Target, a hydrolase from Enterobacterales (possibly one domain of it): MSARRSAGEFWLEIDAGRHWIFLDIDGVLHRAENGSLEFMPVLDHVLTQCPQAGIILSTNWRIGVPREMVLSHFPAGIRERIAGLNPDLDGLVDNHVRYHECMAVVKRFGLQYYTFVDDTARLFPADCPALFLTQRHEGLNTLRAEALIARVNALNSHAHRSGG

Starting design, a 65-residue minibinder: QTALKIFEKLRKRSSKEEVINHFKFLRDYFEKELEEMIKNNSDKKEVEKFREKFEEFDEMLKKLQ

The site centred on target residues Asn60 to His73, a stretch presenting a largely nonpolar surface through Trp61, Ile63, Gly64, Val65, Pro66 and Met69. Two charged regions of the target adjoined it. Asp88, Asp90, Glu101, Arg62, Arg98 and Arg122 lay near the binder's first helix, and Asp26, Glu33 and Arg136 near its second. All structures and changes in binding described here were computed, and none was measured. Each trial was made from, and compared with, the best design so far, termed the template.

## Trial 1

The substitution p.Phe25Ser removed a ring from binder helix 2 that had rested against target Val65, Met69 and His73. The variant was predicted to bind far worse, and the starting design remained the template. No reliable binding arrangement emerged, probably because a small polar serine could not cover this hydrophobic patch.

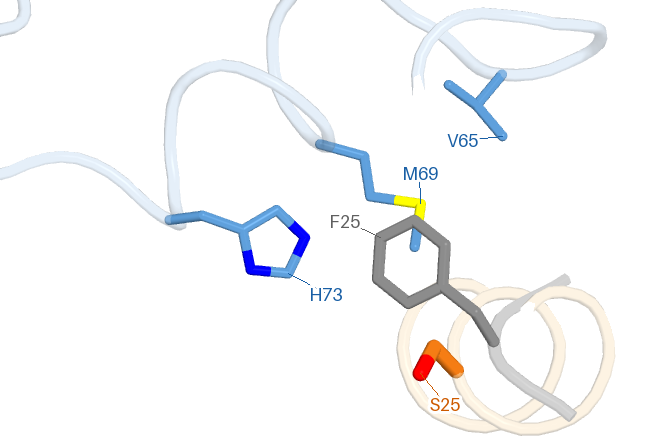
The p.Phe25Ser substitution, with the old side chain in gray, the new one in orange and target Val65, Met69 and His73 in blue. The close-ups each come from a single predicted structure, whose polar contacts are dashed; some don't hold up in repeat predictions, and the text doesn't count them.

## Trial 2

In p.Arg13Leu/p.Glu18Asp/p.Phe25Thr, both interface helices changed. Binder Arg13 had formed a salt bridge with target Glu101 and touched Asn60, Ile63, Val97 and Leu123; Glu18 had paired with target Arg136, and Phe25 had covered the hydrophobic patch. The combination scored far below the template and could not be placed with confidence. Lost charge pairing and lost nonpolar surface may both have contributed.

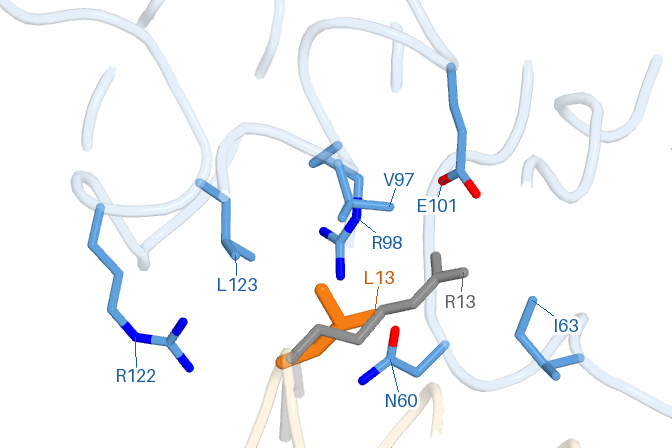
The p.Arg13Leu substitution near target Asn60, Ile63, Val97 and Glu101.

## Trial 3

The substitutions p.His22Gln/p.Phe25Val/p.Leu26Ala reshaped helix 2. His22 had touched target Trp61 and Ile63, hydrogen bonding to the latter's backbone, while Phe25 and Leu26 had both met target Val65. This variant outperformed the template in silico and replaced it.

Gln22 hydrogen bonded to the backbone of target Asn60, Val25 lay against target Trp61 and Met69, and Ala26 made only marginal contact. On helix 1, Arg13 gained a salt bridge with target Asp88 and took over from Lys12 a backbone hydrogen bond to target Arg122. Smaller side chains may have let the helices settle differently, although no single substitution could be credited.

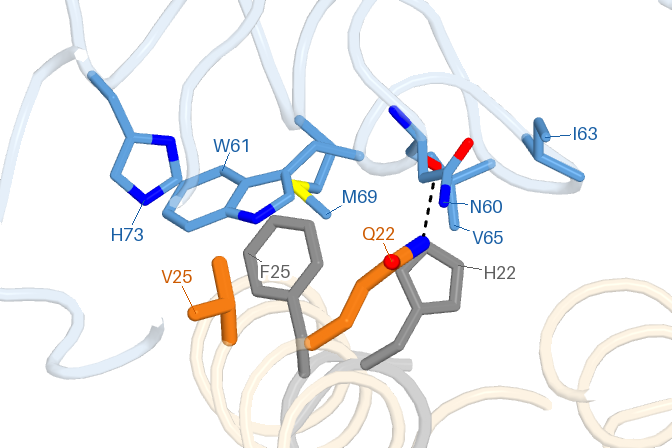
The p.His22Gln/p.Phe25Val substitutions near target Asn60, Trp61, Val65 and Met69.

## Trial 4

With p.Leu10Ala/p.Arg13Ile/p.Val25Leu, the residues replaced were Leu10, which had touched target Asn60 and Ile63; Arg13, the partner of target Asp88 and Glu101; and Val25, which had met target Trp61 and Met69. By the model, binding became much less likely, and no dependable complex was obtained. Loss of the arginine's charge was one plausible cause, inseparable here from the other changes.

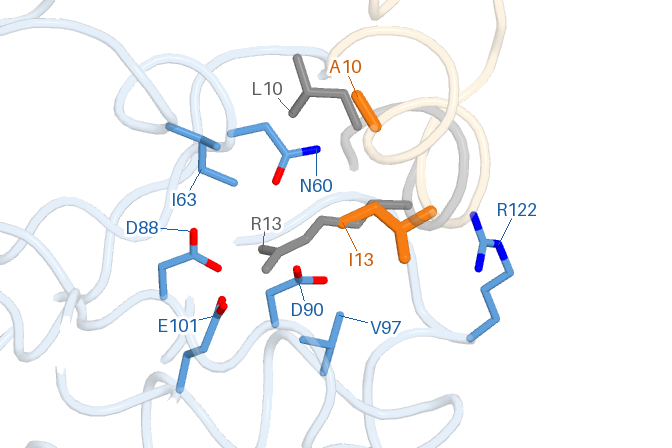
The p.Leu10Ala/p.Arg13Ile substitutions, overlaid on the template's pose, near target Asn60, Ile63, Asp88 and Glu101.

## Trial 5

Helix 2 received p.Asn21Gln/p.Gln22Arg/p.Phe30Tyr. Asn21 had touched target Glu33, Gln22 had bonded to the target Asn60 backbone, and Phe30 had met target Pro66. The variant underperformed in silico. Arg22 formed a salt bridge with target Asp26, but the backbone bond disappeared, Tyr30 only grazed Pro66, and Val25 lost target Trp61. The new charge pair apparently did not make up for the looser fit.

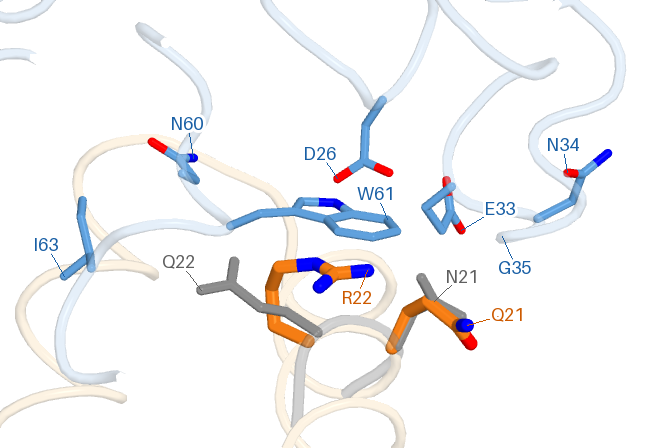
The p.Asn21Gln/p.Gln22Arg substitutions near target Asp26, Glu33, Asn60 and Trp61.

## Trial 6

At the binder's N terminus, p.Gln1Met replaced a residue with no consistent target contact. The variant was predicted to bind better and became the template. Met1 lay against target Gly64, suggesting that a flexible nonpolar chain could cover the backbone that glycine leaves exposed.

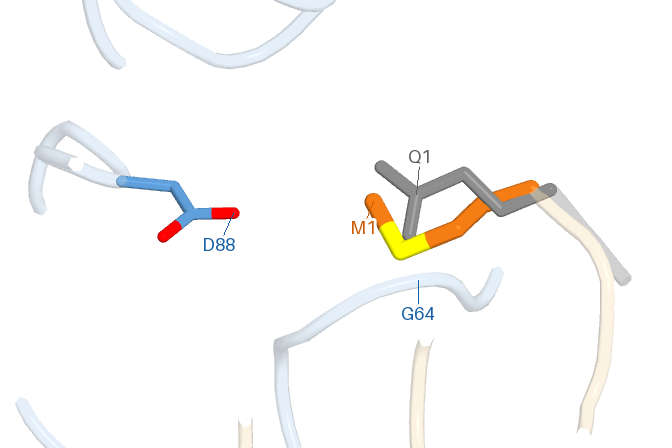
The p.Gln1Met substitution near target Gly64 and Asp88.

## Trial 7

The substitution p.Gln22Thr shortened the side chain that had touched target Trp61 and bonded to the Asn60 backbone. It was predicted to be harmless, without benefit, and was not carried forward. Thr22 kept only the Trp61 contact, which implied that the hydrogen bond contributed little on balance.

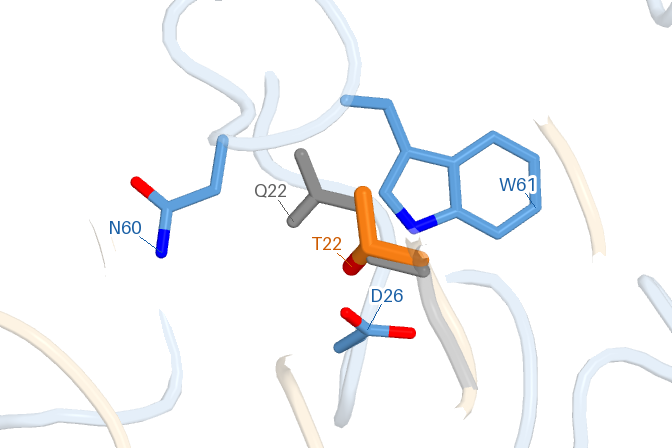
The p.Gln22Thr substitution near target Asp26, Asn60 and Trp61.

## Trial 8

On helix 1, p.Lys9Ile removed a lysine that had touched target Ile63 and formed salt bridges with Asp88 and Asp90. The variant scored about level with the template, which was retained. Ile9 lay against Ile63 and Asp90, while binder Lys12 picked up a salt bridge to Asp90, possibly compensating for the missing charge.

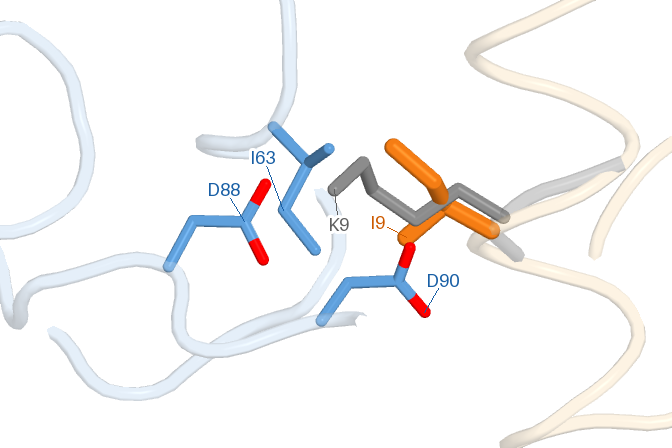
The p.Lys9Ile substitution near target Ile63, Asp88 and Asp90.

## Trial 9

On helix 3, p.Phe57Ala truncated a residue that had only brushed target Val65. Predicted binding worsened. Ala57 had no persistent target contact, but so small a loss hardly explained the result. The ring may instead have supported the binder's own helical packing.

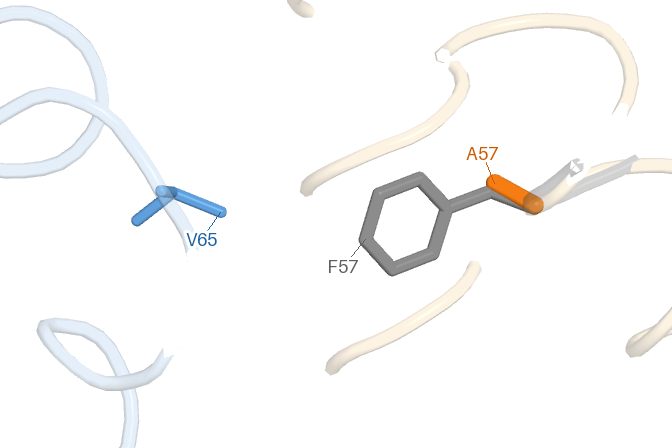
The p.Phe57Ala substitution near target Val65.

## Trial 10

The substitution p.Arg13Met placed a long neutral chain where arginine had touched target Ile63 and Val97 and paired with Asp88 and Glu101. It was predicted to be very harmful. Met13 touched target Asn60, Val97 and Leu123 and kept the backbone hydrogen bond to Arg122, but the salt bridges were gone. Nonpolar contact seemed unable to replace a positive charge between these acids.

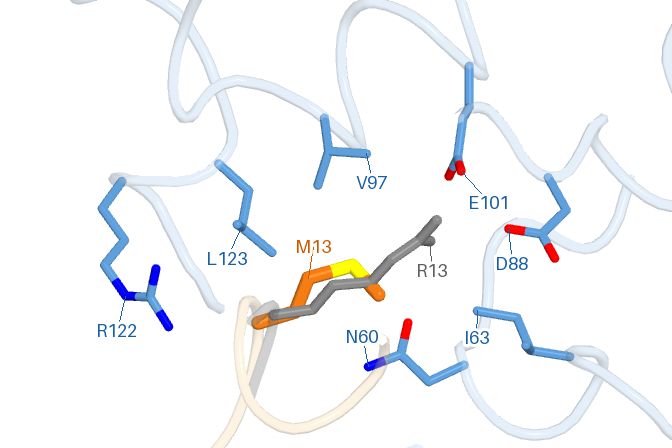
The p.Arg13Met substitution near target Asp88, Val97, Glu101 and Leu123.

## Trial 11

With p.Gln22Val, a nonpolar residue replaced the glutamine beside target Asn60 and Trp61. Predicted binding was essentially unchanged, and Gln22 stayed. Val22 retained the Trp61 contact, and binder Ser14 gained a hydrogen bond to Asn60. As with threonine, the glutamine's bond to the target backbone appeared dispensable.

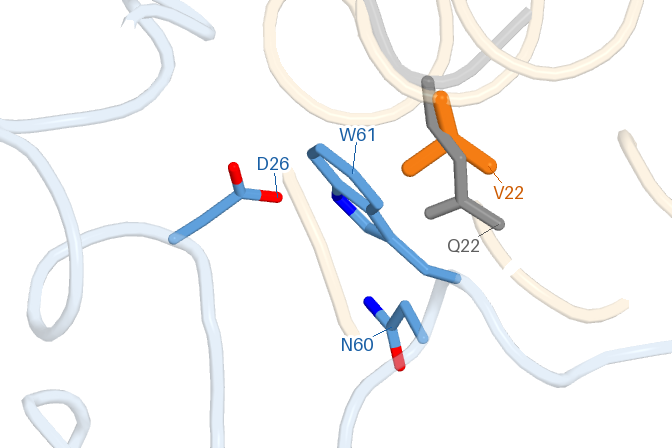
The p.Gln22Val substitution near target Asp26, Asn60 and Trp61.

## Trial 12

The substitution p.Tyr29Trp enlarged a helix 2 aromatic residue that had rested on target Glu68 and Met69. The variant scored above the template and was adopted. Trp29 kept those contacts, reached target Pro66 and hydrogen bonded to Ser72, while binder Phe57 settled against target Val65. The indole probably suited this spot by combining a broad nonpolar face with a hydrogen bond donor.

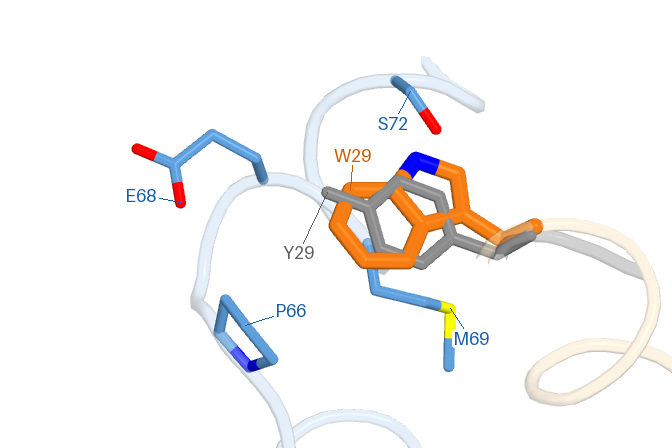
The p.Tyr29Trp substitution near target Pro66, Glu68, Met69 and Ser72.

## Trial 13

In p.Lys9Phe, a ring replaced the lysine that had touched target Ile63 and paired with Asp88 and Asp90. The variant was about as likely to bind, by the model, and was not adopted. Phe9 contacted the same residues and target Leu89. Binder Lys12 again paired with Asp90, while Arg13 exchanged its Asp88 salt bridge for a hydrogen bond to target Asn60. These gains and losses presumably balanced.

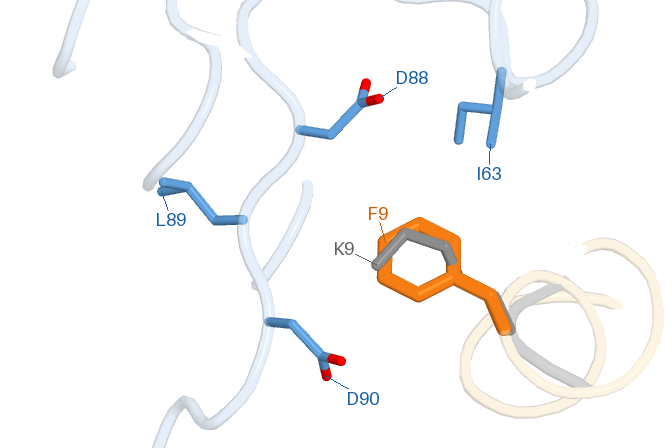
The p.Lys9Phe substitution near target Ile63, Asp88, Leu89 and Asp90.

## Trial 14

The combination p.Lys9Tyr/p.Arg13Met/p.Ala26Val altered Lys9 and Arg13, which together had engaged target Asp88, Asp90 and Glu101, along with Ala26, which had scarcely reached target Val65 and Met69. It greatly underperformed in silico, leaving the binder's position uncertain. The methionine, already very harmful alone in the predictions, could have accounted for this, so the other substitutions could not be judged.

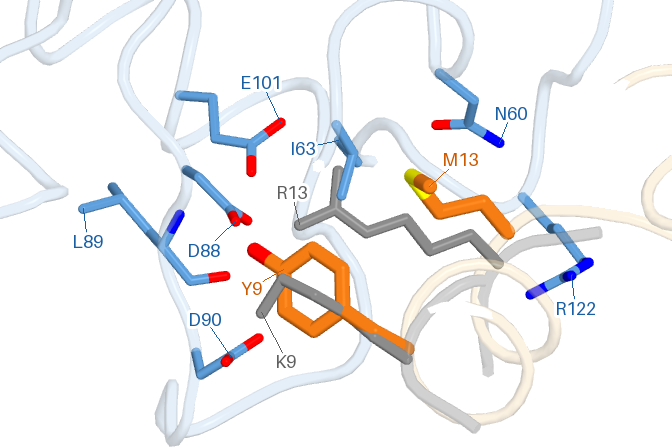
The p.Lys9Tyr/p.Arg13Met substitutions, overlaid on the template's pose, near target Asp88, Asp90 and Glu101.

## Trial 15

The substitution p.Leu10His introduced a polar ring where leucine had lain against target Asn60 and Ile63. The variant scored below the template. His10 kept both contacts and hydrogen bonded to the Asn60 backbone, while binder Gln22 lost its hold on that residue. The new bond may not have repaid the cost of removing histidine from water, which leucine largely avoids.

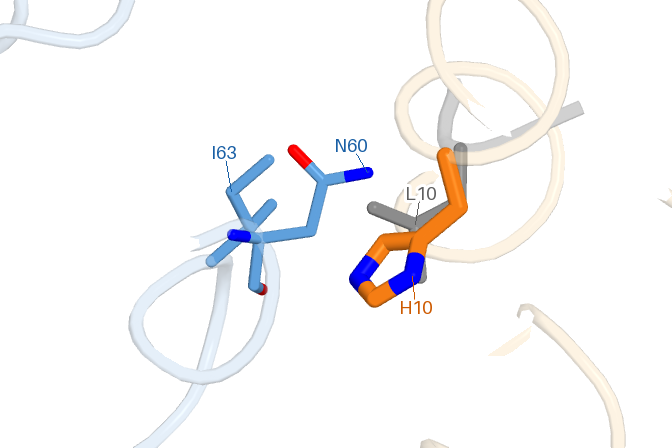
The p.Leu10His substitution near target Asn60 and Ile63.

## Trial 16

In p.Leu10Tyr/p.Arg13Met/p.Gln22Arg, Leu10 and Gln22, both neighbours of target Asn60, changed together with the arginine that had paired with target Asp88 and Glu101. Binding was predicted to be far worse. Tyr10 hydrogen bonded to the backbone of target Asn60 and Trp61, Met13 touched target Val97 and Leu123, and Arg22 met Trp61. The lost Arg13 salt bridges were again a likely cause, and binder Lys9 also lost its pairing with target Asp90.

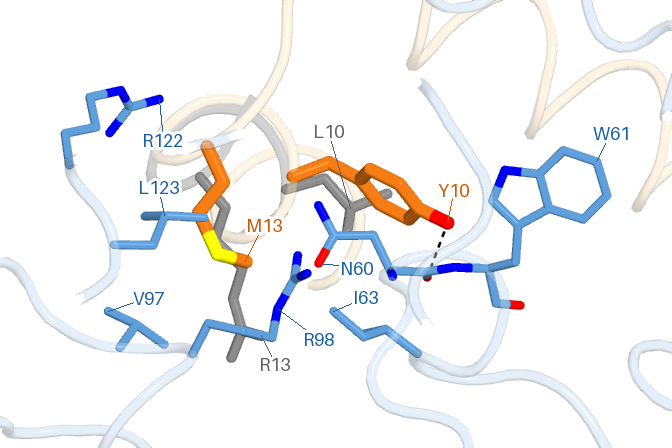
The p.Leu10Tyr/p.Arg13Met substitutions near target Asn60, Trp61, Val97 and Leu123.

## Trial 17

The substitutions were p.Met1Phe/p.Asn21Glu/p.Val25Thr. In this template Met1 had only skimmed target Asp88, whereas Asn21 had touched target Glu33 and Val25 had met target Trp61 and Met69. The variant was less likely to bind, by the model. Phe1 grazed target Gly64, and the other positions kept their partners. Chemistry offered possible explanations: Glu21 brought an acid beside an acid, and Thr25 put a hydroxyl on a nonpolar surface.

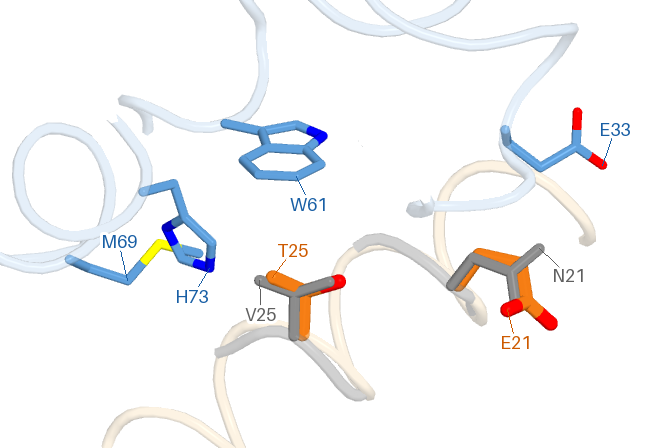
The p.Asn21Glu/p.Val25Thr substitutions near target Glu33, Trp61 and Met69.

## Trial 18

The substitution p.Arg13Glu reversed the charge of the residue that had paired with target Asp88 and Glu101 and bonded to the Leu89 backbone. The variant scored far below the template. Glu13 formed a salt bridge with target Arg98 and a hydrogen bond to Asn60. Although this region held both charges, its acids appeared to be the more valuable partners.

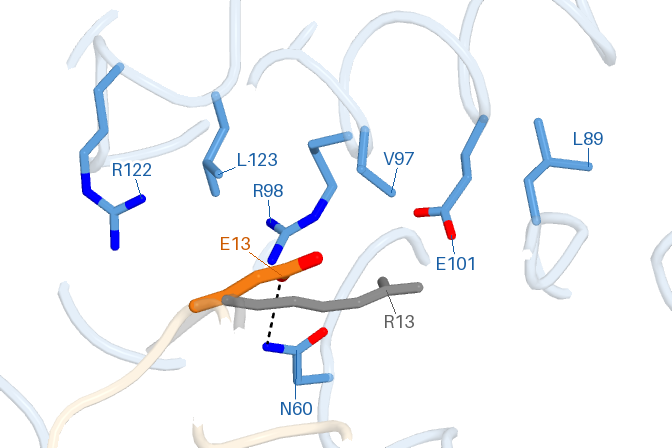
The p.Arg13Glu substitution near target Asn60, Leu89, Arg98 and Glu101.

## Trial 19

With p.Asn21Tyr/p.Val25Trp/p.Ala26Val, helix 2 became bulkier. Asn21 had touched target Glu33, Val25 had met target Trp61 and Met69, and Ala26 had lain at the edge of target Val65 and Met69. The change was predicted to be strongly harmful. Trp25 additionally reached target His73 and Val26 made firmer contact, but Tyr21 hardly met Glu33, and binder Phe30 and Lys9 lost packing against target Pro66 and Asp88, respectively. The added bulk may have disturbed the seating of the helices.

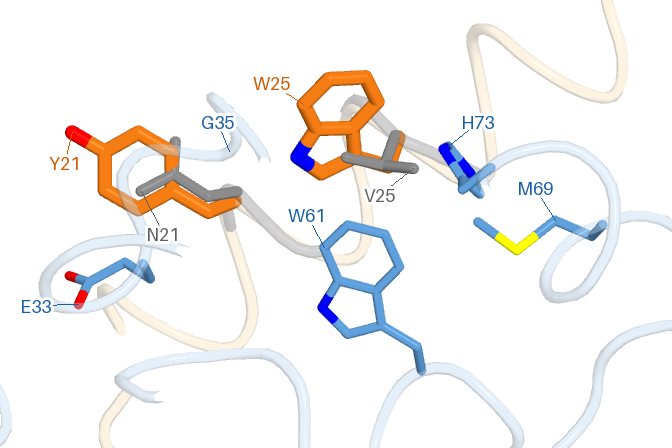
The p.Asn21Tyr/p.Val25Trp substitutions near target Glu33, Trp61, Met69 and His73.

## Final design

The best design was that of trial 12: MTALKIFEKLRKRSSKEEVINQFKVARDWFEKELEEMIKNNSDKKEVEKFREKFEEFDEMLKKLQ

It carried p.Gln1Met/p.His22Gln/p.Phe25Val/p.Leu26Ala/p.Tyr29Trp, had a confidently modelled interface, and was predicted to bind far better than the starting design.

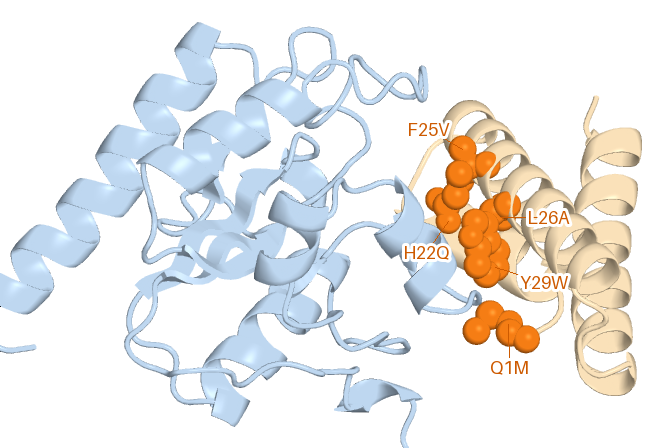
The final complex, with the target in pale blue, the binder in pale orange and side chains that differ from the start as orange spheres.

## What the predictions favored

On helix 1, the clearest preference was for arginine at position 13, paired with target Asp88 and Glu101; every variant lacking it scored far lower. Nonpolar leucine was favored at position 10, against target Asn60 and Ile63, whereas position 9 accepted lysine, isoleucine or phenylalanine.

On helix 2, the predictions favored a compact hydrophobic residue at position 25, against target Trp61 and Met69, with a small neighbour at 26, although that pairing arose within a combined change. Tryptophan was preferred to tyrosine at position 29, spanning target Pro66, Met69 and Ser72. Position 22 accepted glutamine, threonine or valine, each touching target Trp61. Elsewhere, Phe57 and Met1 were favored, although the latter's contact with target Gly64 did not persist in the final model.

The predictions argued against neutralizing or reversing the charge at position 13, placing polar residues at 10 or 25, truncating Phe57, and enlarging positions 21, 25 and 26 together. A new hydrogen bond or salt bridge was not in itself a sign of better predicted binding, particularly when existing contacts were lost alongside it.